# Fitting a minibinder to a bacterial Nudix hydrolase domain

The surface this binder covers is a stretch of β-strands, bordered by the target's N-terminal helix and the start of another helix. It mixes nonpolar side chains with scattered charges. The target is a bacterial Nudix hydrolase domain-containing protein, and the binder is a helical miniprotein of 65 residues.

Target sequence: MLATKILELTDVSVIRAAGGVVYRTDPSGETEFAIIHRPAYDDWTLPKGKVEPDESPEDCALREVREETGLRCEIERPLGCTAYVDRRGRDKVACYWLMEAKGGRFRSGIEVDKLAWLPVADAINRLTYPRDKKLLEQQDIP

Starting binder: MSEEEREISRILFNLYYIIGDSKNKSEEEKKLLSLVEQAEFDKAWELVLSPDFAPVLERIMRAQQ

In silico complex, binder last:
């Protein structure tokens, strides 16, 4: 357990990103997931952003979800991480949490112009990147 | 989720952040990354605790001072 404490305290050297797989239960009782459209890339993705100094990845995920979707969420559990090269050629690692939306309202903006609430199968089909689809393909997704 | 499970997931994600973009990964590093990507956190933690993973942890701790 000593090594565990040491690892928890160390900073990473890679660009760290954190984001959320956000769900809600609609009035009919169906679970829906929030995915966002970015007009600059014409893609559909999960909300995420860069972890700031002195910010935990969990707090970053909640902040970025709020910034990009307007939603206030509660983290339910971790989902996983992915490594990729961003559009500027920088190595990036993104980690994600399952979240339940508890309030808030989406407003279209420059970076994110649309939010779609979709059942899990439709969300998987709409997402542009296989790495994002895998997060929703986990067996115990609500 | 228990506080222990939260702590374990934080450690696993931090390990992913540390080794996820390295270019010359050992087989143990590749296995850990795959397990975390698939949310196999129990198996990932078992690997982290195994003797096979000790050289990876030693390198990380020395690099971090």
């Amino acid at each position: 357990m000593l090594a565990t404490k040491i690892l928890e305290l160390t900073d990473v050297s890679v660009i760290r990103a954190a984001g959320g797989v956000v769900y809600r239960t609609d009035p009919s009782g169906e679970t829906e997931f929030a995915i966002i459209h970015r007009p600059a890339y014409d893609d559909w993705t999960l909300p995420k952003g860069k972890v700031e100094p002195d910010e935990s990845p969990e707090d970053c995920a909640l902040r970025e979800v709020r910034e990009e979707t307007g939603l206030r969420c509660e983290i339910e559990r971790p989902l996983g991480c992915t490594a990729y090269v961003d559009r500027r050629g920088r190595d990036k690692v993104a980690c994600y949490w399952l979240m339940e939306a508890k309030g808030g309202r989406f407003r279209s903006g420059i970076e994110v112009d649309k939010l779609a609430w979709l059942p899990v199968a439709d969300a998987i089909n709409r997402l542009t990147y296989p790495r994002d689809k895998k997060l929703l393909e986990q067996q115990d997704i609500p | 989720m228990s506080e222990e499970e939260r702590e374990i997931s934080r450690i696993l994600f931090n390990l992913y952040y540390i080794i996820g973009d390295s270019k010359n990964k050992s087989e143990e590093e590749k296995k850990l990354l795959s397990l975390v990507e698939q949310a196999e956190f129990d198996k990932a933690w078992e690997l982290v605790l195994s003797p096979d993973f000790a050289p990876v942890l030693e390198r990380i701790m020395r690099a971090q001072q």

All structures and binding outcomes here are computed predictions, with no assay behind them. Each variant is built on the best design so far, the current lead, and compared with it. Mutations are always in the binder.

## p.Gly20Ala + p.Asp21Val

In the binder's first helix, Gly20 grazes target Ala83 and Val93, while Asp21 lies against target Val14 and the like-charged Asp91. Computed binding goes up sharply, and this variant becomes the current lead.

Both new side chains keep the same neighbours, and binder Asn14 gains a hydrogen bond to the backbone of target Leu7. Relief of charge repulsion is a plausible reason, though neither mutation is tested alone.

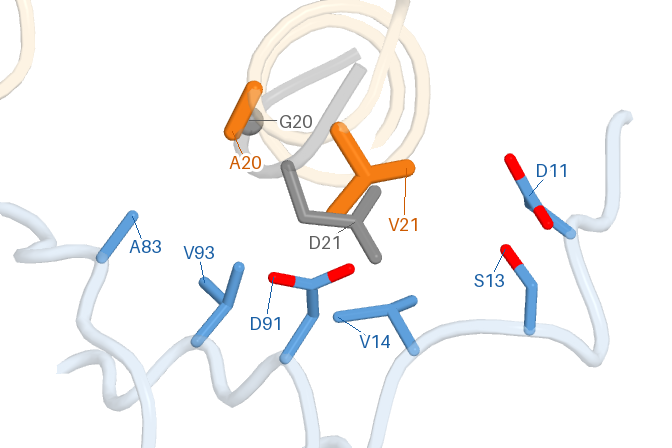
Mutations p.Gly20Ala + p.Asp21Val near target Val14, Ala83, Asp91 and Val93, with old side chains gray, new ones orange and target residues blue. Only one of the repeated predictions is pictured each time, with dashes for its possible hydrogen bonds; the discussion ignores those that don't recur across predictions.

## p.Ser9Phe + p.Arg10Lys + p.Val21Lys + p.Met61Ala

Ser9 touches target Pro78, Arg10 pairs with target Glu58, Val21 meets target Val14 and Asp91, and Met61 rests on target Lys5 and Ile6. With all four replaced, computed binding falls steeply.

Binder Lys21 forms a salt bridge with target Asp91, but Lys10 gives up the Glu58 pairing and Ala61 hardly reaches the target. Those losses may outweigh the gain.

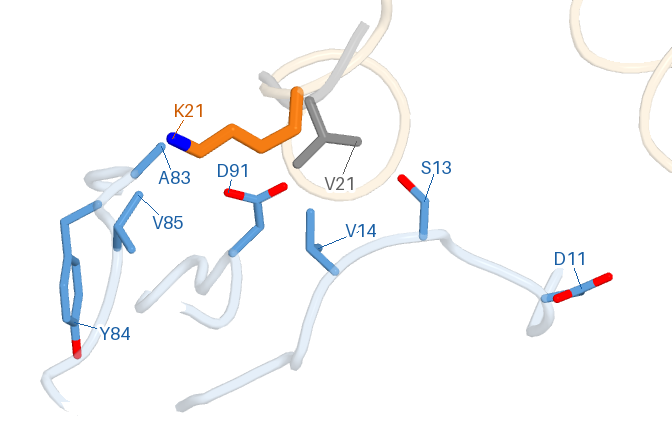
Mutation p.Val21Lys beside target Val14 and Asp91.

## p.Ala20Leu

Ala20 makes only glancing contact with target Ala83 and Val93. Leucine sends computed binding far down. It reaches Ala83, but the binder shifts and its Met1 and Phe13 leave target Pro78, suggesting too little room for a large side chain.

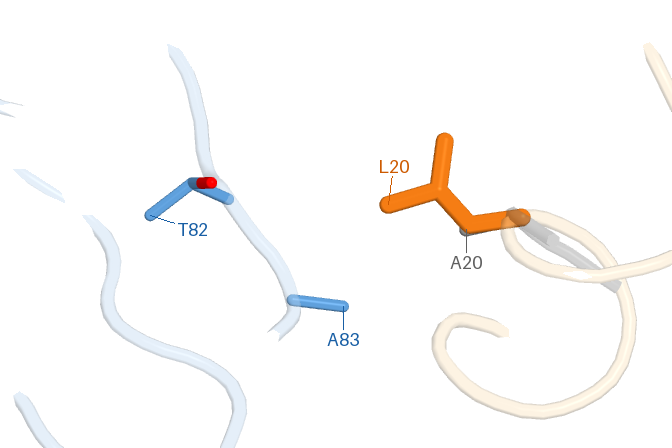
Mutation p.Ala20Leu near target Thr82 and Ala83, with the old binder overlaid on the new pose.

## p.Phe41His + p.Gln64Ser

Phe41, in the third helix, covers target Pro78 and Gly80, and Gln64, in the fourth, touches target Leu9. The result is a large drop in computed binding.

Histidine keeps only Pro78, serine scarcely reaches Leu9, and binder Tyr16 loses its hydrogen bond to target Ala83. Reduced packing at either site could be responsible.

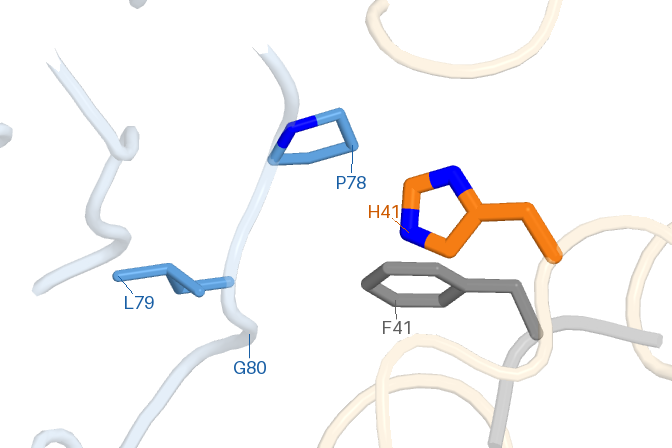
Mutation p.Phe41His against target Pro78, Leu79 and Gly80.

## p.Ser9Pro

Ser9 sits in the first helix against target Pro78. Computed binding stays about level, so the current lead is kept.

Proline only brushes target Arg16, and the binder shifts, moving its Phe13 from target Pro78 toward Arg16, Pro57 and Val93. Proline usually strains a helix, and this new packing may compensate.

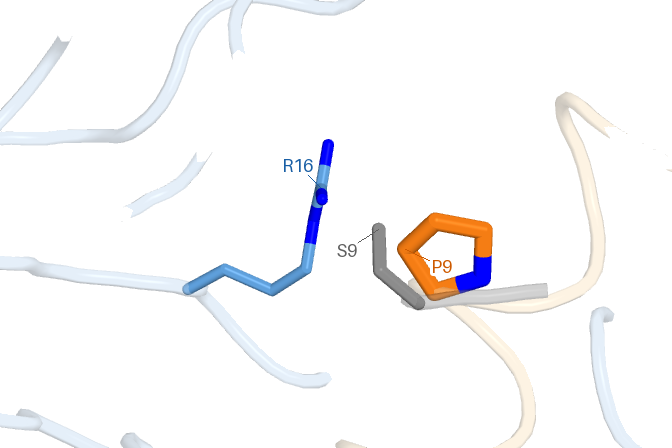
Mutation p.Ser9Pro near target Arg16, with the old binder overlaid on the new pose.

## p.Tyr16Ser

Tyr16 spreads from the first helix across target Cys81, Thr82, Ala83 and Val93, hydrogen bonding to the Ala83 backbone. Computed binding goes down. Serine retains only Cys81, and is probably too short to replace either the ring's packing or its distant hydroxyl.

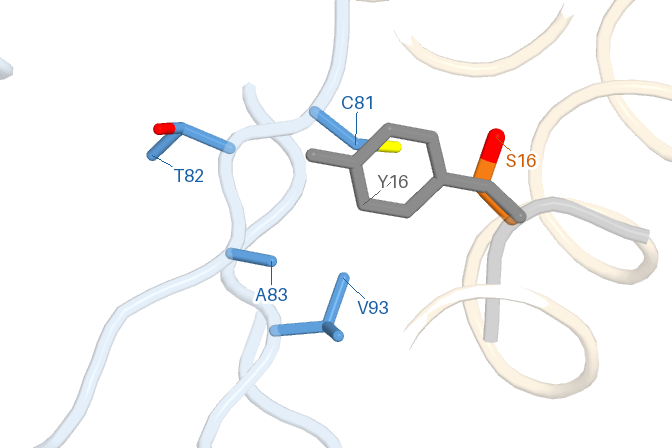
Mutation p.Tyr16Ser over target Cys81, Thr82, Ala83 and Val93.

## p.Phe41Gln + p.Gln64Leu

This pair replaces the ring on target Pro78 and Gly80 with an amide, and the amide on target Leu9 with a hydrocarbon. Computed binding drops heavily, and no reliable pose emerges. Losing the aromatic ring is a reasonable suspect, but its effect cannot be separated from that of the leucine.

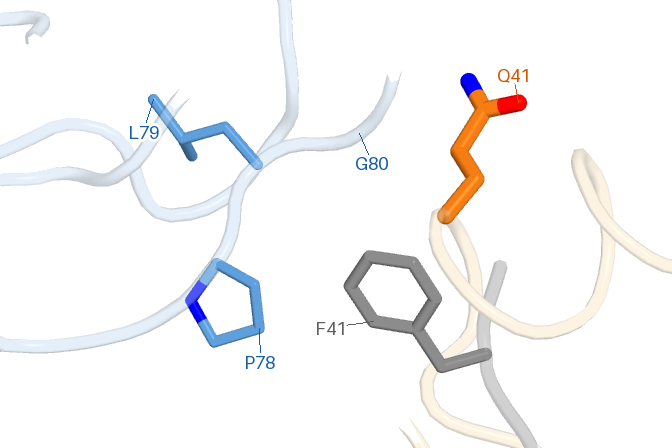
Mutation p.Phe41Gln near target Pro78, Leu79 and Gly80, with the variant overlaid on the earlier pose.

## p.Asn14Asp + p.Ala39Leu

Asn14 hydrogen bonds to the backbone of target Ile6 and Leu7, while Ala39, in a loop, contacts target Leu79. Computed binding goes down a long way, leaving the binder's placement uncertain. Aspartate lacks asparagine's hydrogen bond donor and leucine may crowd the loop, so either could be at fault.

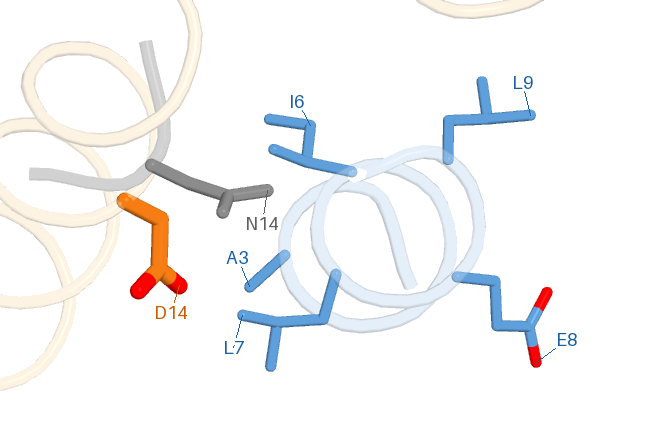
Mutation p.Asn14Asp near target Ile6, Leu7 and Glu8.

## p.Gln64Arg

Gln64 lies against target Leu9, near the binder's C-terminus. With arginine, computed binding goes up, and the mutation is carried forward.

Arginine still touches Leu9, and binder Glu7 gains contact with target Leu7. No new salt bridge appears, and the contacts do not clearly explain the improvement.

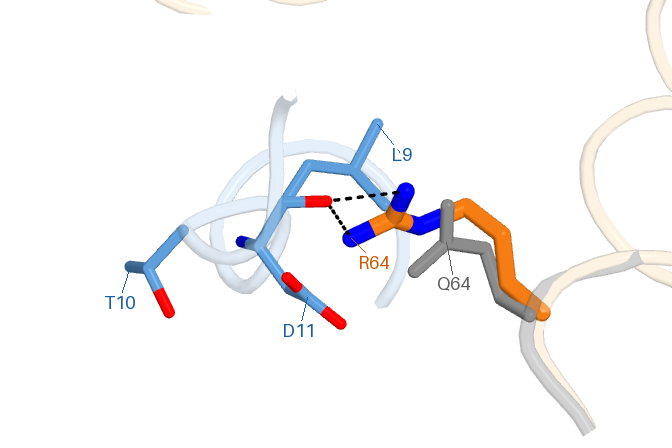
Mutation p.Gln64Arg beside target Leu9, Thr10 and Asp11.

## p.Ser9Val + p.Tyr17Thr + p.Phe41Tyr + p.Met61Glu

Ser9 meets target Pro78, and Tyr17 covers target Val14, Arg16, Val93 and Cys95. Phe41 lies on target Pro78 and Gly80, and Met61 on target Lys5 and Ile6. Computed binding rises, and all four mutations join the current lead.

Valine keeps Pro78, and threonine keeps its neighbours except Cys95. Binder Tyr41 adds a hydrogen bond to the backbone of target Leu79, and Glu61 forms a salt bridge with target Lys5. Binder Phe13 also moves toward target Arg16 and Pro57. The new polar pairings plausibly help, but no single mutation can take the credit.

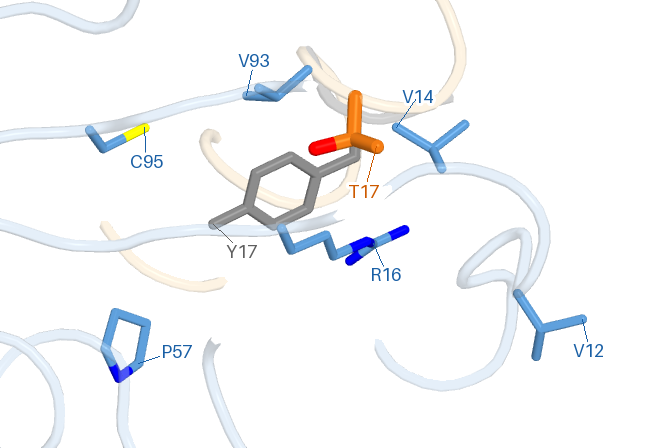
Mutation p.Tyr17Thr among target Val14, Arg16, Pro57, Val93 and Cys95.

## p.Tyr16Ile

Tyr16 still spans target Cys81 to Ala83 and touches Val93. Isoleucine brings computed binding down. It keeps Cys81 and Val93 but loses Thr82, Ala83 and the backbone hydrogen bond. Together with the serine result, this suggests that the position needs tyrosine's reach, which hydrophobicity alone does not supply.

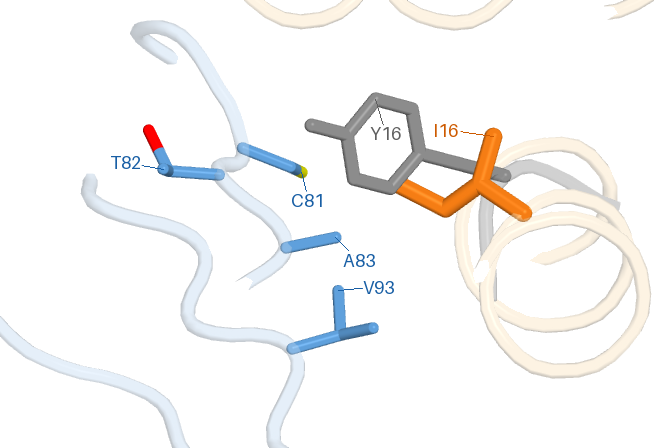
Mutation p.Tyr16Ile over target Cys81, Thr82, Ala83 and Val93.

## p.Met1Arg + p.Arg6Asp

At the binder's N-terminal end, Met1 touches target Pro78 and Arg6 forms a salt bridge with target Glu58. Computed binding falls sharply.

Binder Asp6 now faces a like charge, Arg1 makes little contact, and Tyr41 loses its hydrogen bond to the target. Repulsion and lost packing probably both contribute.

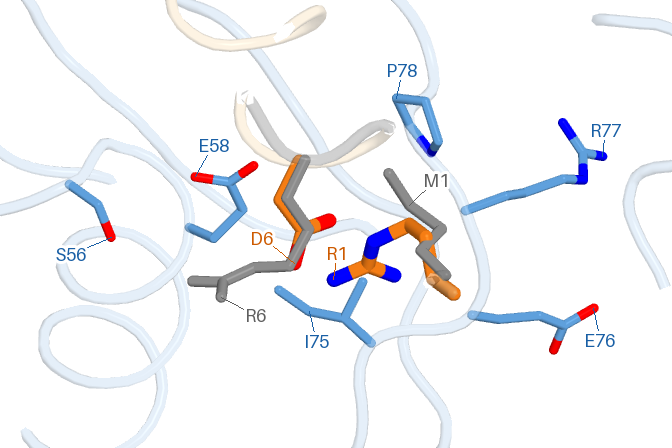
Mutations p.Met1Arg + p.Arg6Asp near target Glu58, Ile75 and Pro78.

## p.Tyr16Ser + p.Thr17Arg + p.Ala39Tyr + p.Glu61Trp

Tyr16 and Thr17 lie on the target's strands, Ala39 touches target Leu79, and Glu61 pairs with target Lys5. Computed binding goes far down, with no dependable pose to inspect. Serine at 16 is already unfavorable alone, and an arginine near target Arg16 or the added bulk elsewhere may compound it.

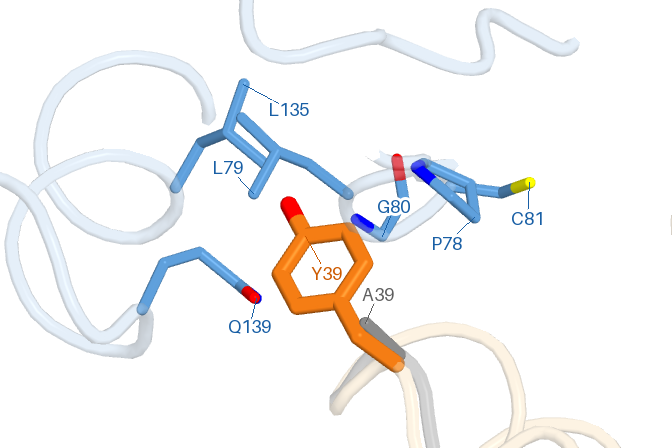
Mutation p.Ala39Tyr near target Leu79, Leu135 and Gln139, with the variant overlaid on the earlier pose.

## p.Glu61Tyr

Glu61 reaches from the fourth helix to form a salt bridge with target Lys5. Computed binding is essentially unchanged, and the current lead stays. Tyrosine lies against target Leu2 and Lys5, while binder Trp45 gains target Ala3, so packing seems able to substitute for the charge pair.

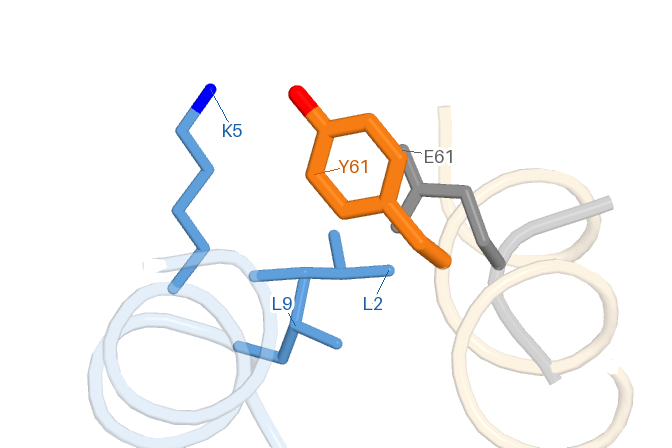
Mutation p.Glu61Tyr beside target Leu2, Lys5 and Leu9.

## p.Arg6Leu + p.Leu57Tyr

Arg6 pairs with target Glu58, and Leu57 contacts target Leu2. Computed binding holds about steady, and neither mutation is kept. Each new side chain touches the same partner as before. The salt bridge therefore looks dispensable, unless the tyrosine offsets its loss.

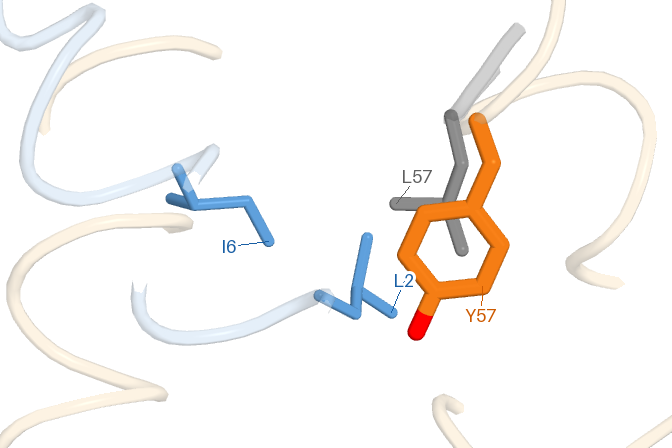
Mutation p.Leu57Tyr near target Leu2 and Ile6.

## p.Phe13Tyr + p.Val36Phe + p.Gln38Pro + p.Ile60Phe

Phe13 sits among target Arg16, Pro57, Val93 and Cys95. Val36, in the second helix, shares a backbone hydrogen bond with target Cys81. Gln38 skims target Gln138 and Gln139, and Ile60 grazes target Leu9.

Computed binding drops steeply, and the binder cannot be placed with confidence. A buried hydroxyl at 13, crowding at 36 and helix distortion by proline are all possible causes.

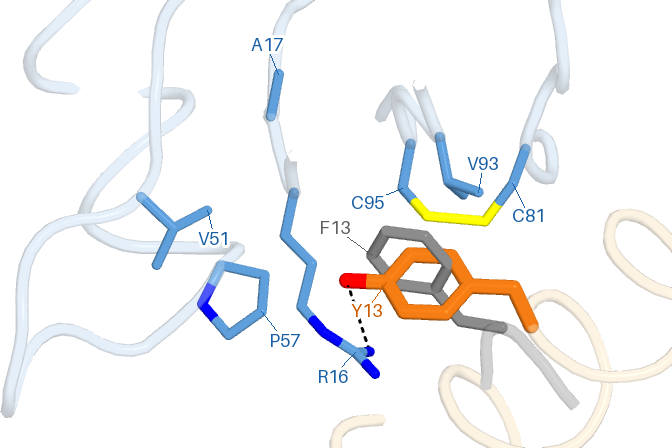
Mutation p.Phe13Tyr among target Arg16, Pro57, Val93 and Cys95.

## p.Phe13Trp + p.Thr17Ile + p.Val36Leu + p.Glu37Gln

Phe13 and Thr17 both contact target Arg16 and Val93, Val36 rests on target Cys81, and Glu37 lightly meets target Gly80, Cys81 and Gln138. Computed binding goes down by a wide margin, and no trustworthy pose results. Enlarging three contact residues at once may overfill the interface.

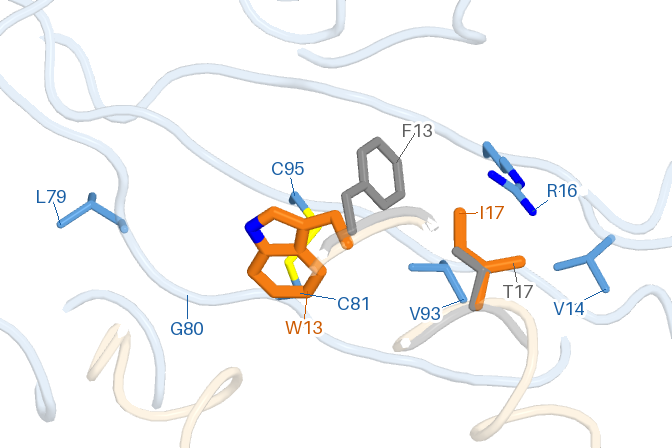
Mutations p.Phe13Trp + p.Thr17Ile near target Val14, Arg16, Val93 and Cys95, with the variant overlaid on the earlier pose.

## The resulting design

The best design is the starting binder with p.Ser9Val + p.Tyr17Thr + p.Gly20Ala + p.Asp21Val + p.Phe41Tyr + p.Met61Glu + p.Gln64Arg. Its computed binding is far above that of the start, and its interface is confidently predicted.

Final binder: MSEEEREIVRILFNLYTIIAVSKNKSEEEKKLLSLVEQAEYDKAWELVLSPDFAPVLERIERARQ

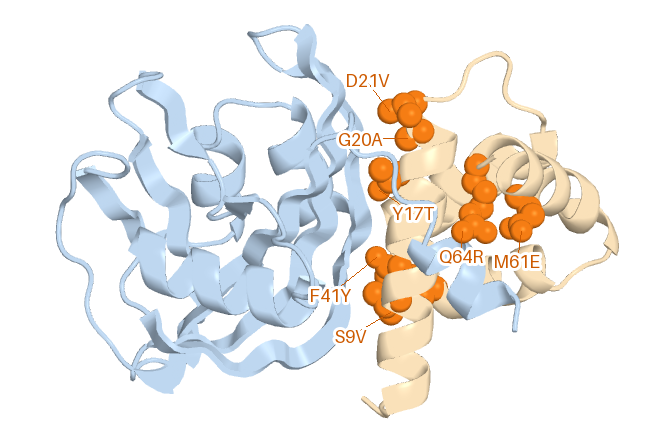
The final complex, with the target pale blue, the binder pale orange and side chains that differ from the start as orange spheres.

## What this target wants from a binder

The predictions favor a helix laid across the target's strands. Single mutations give the clearest evidence: binder position 16 prefers tyrosine, which reaches the backbone of target Ala83, and position 20 prefers a small side chain. Alongside them, the best design has Phe13 on target Pro57, Val93 and Cys95, a compact Thr17, an uncharged Val21 beside target Asp91, and Asn14 bonding to the backbone of target Leu7.

On one flank, the predictions favor modest side chains at binder positions 36 and 39 and phenylalanine or tyrosine at 41, though this rests on combined mutations. On the other, arginine at 64 improves on glutamine, and 61 accepts either glutamate or tyrosine against target Lys5.

They argue against shortening binder residue 16 or putting leucine at 20. Less directly, they also disfavor acidic side chains facing target Glu58 or Asp91, and enlarging several central contact residues together.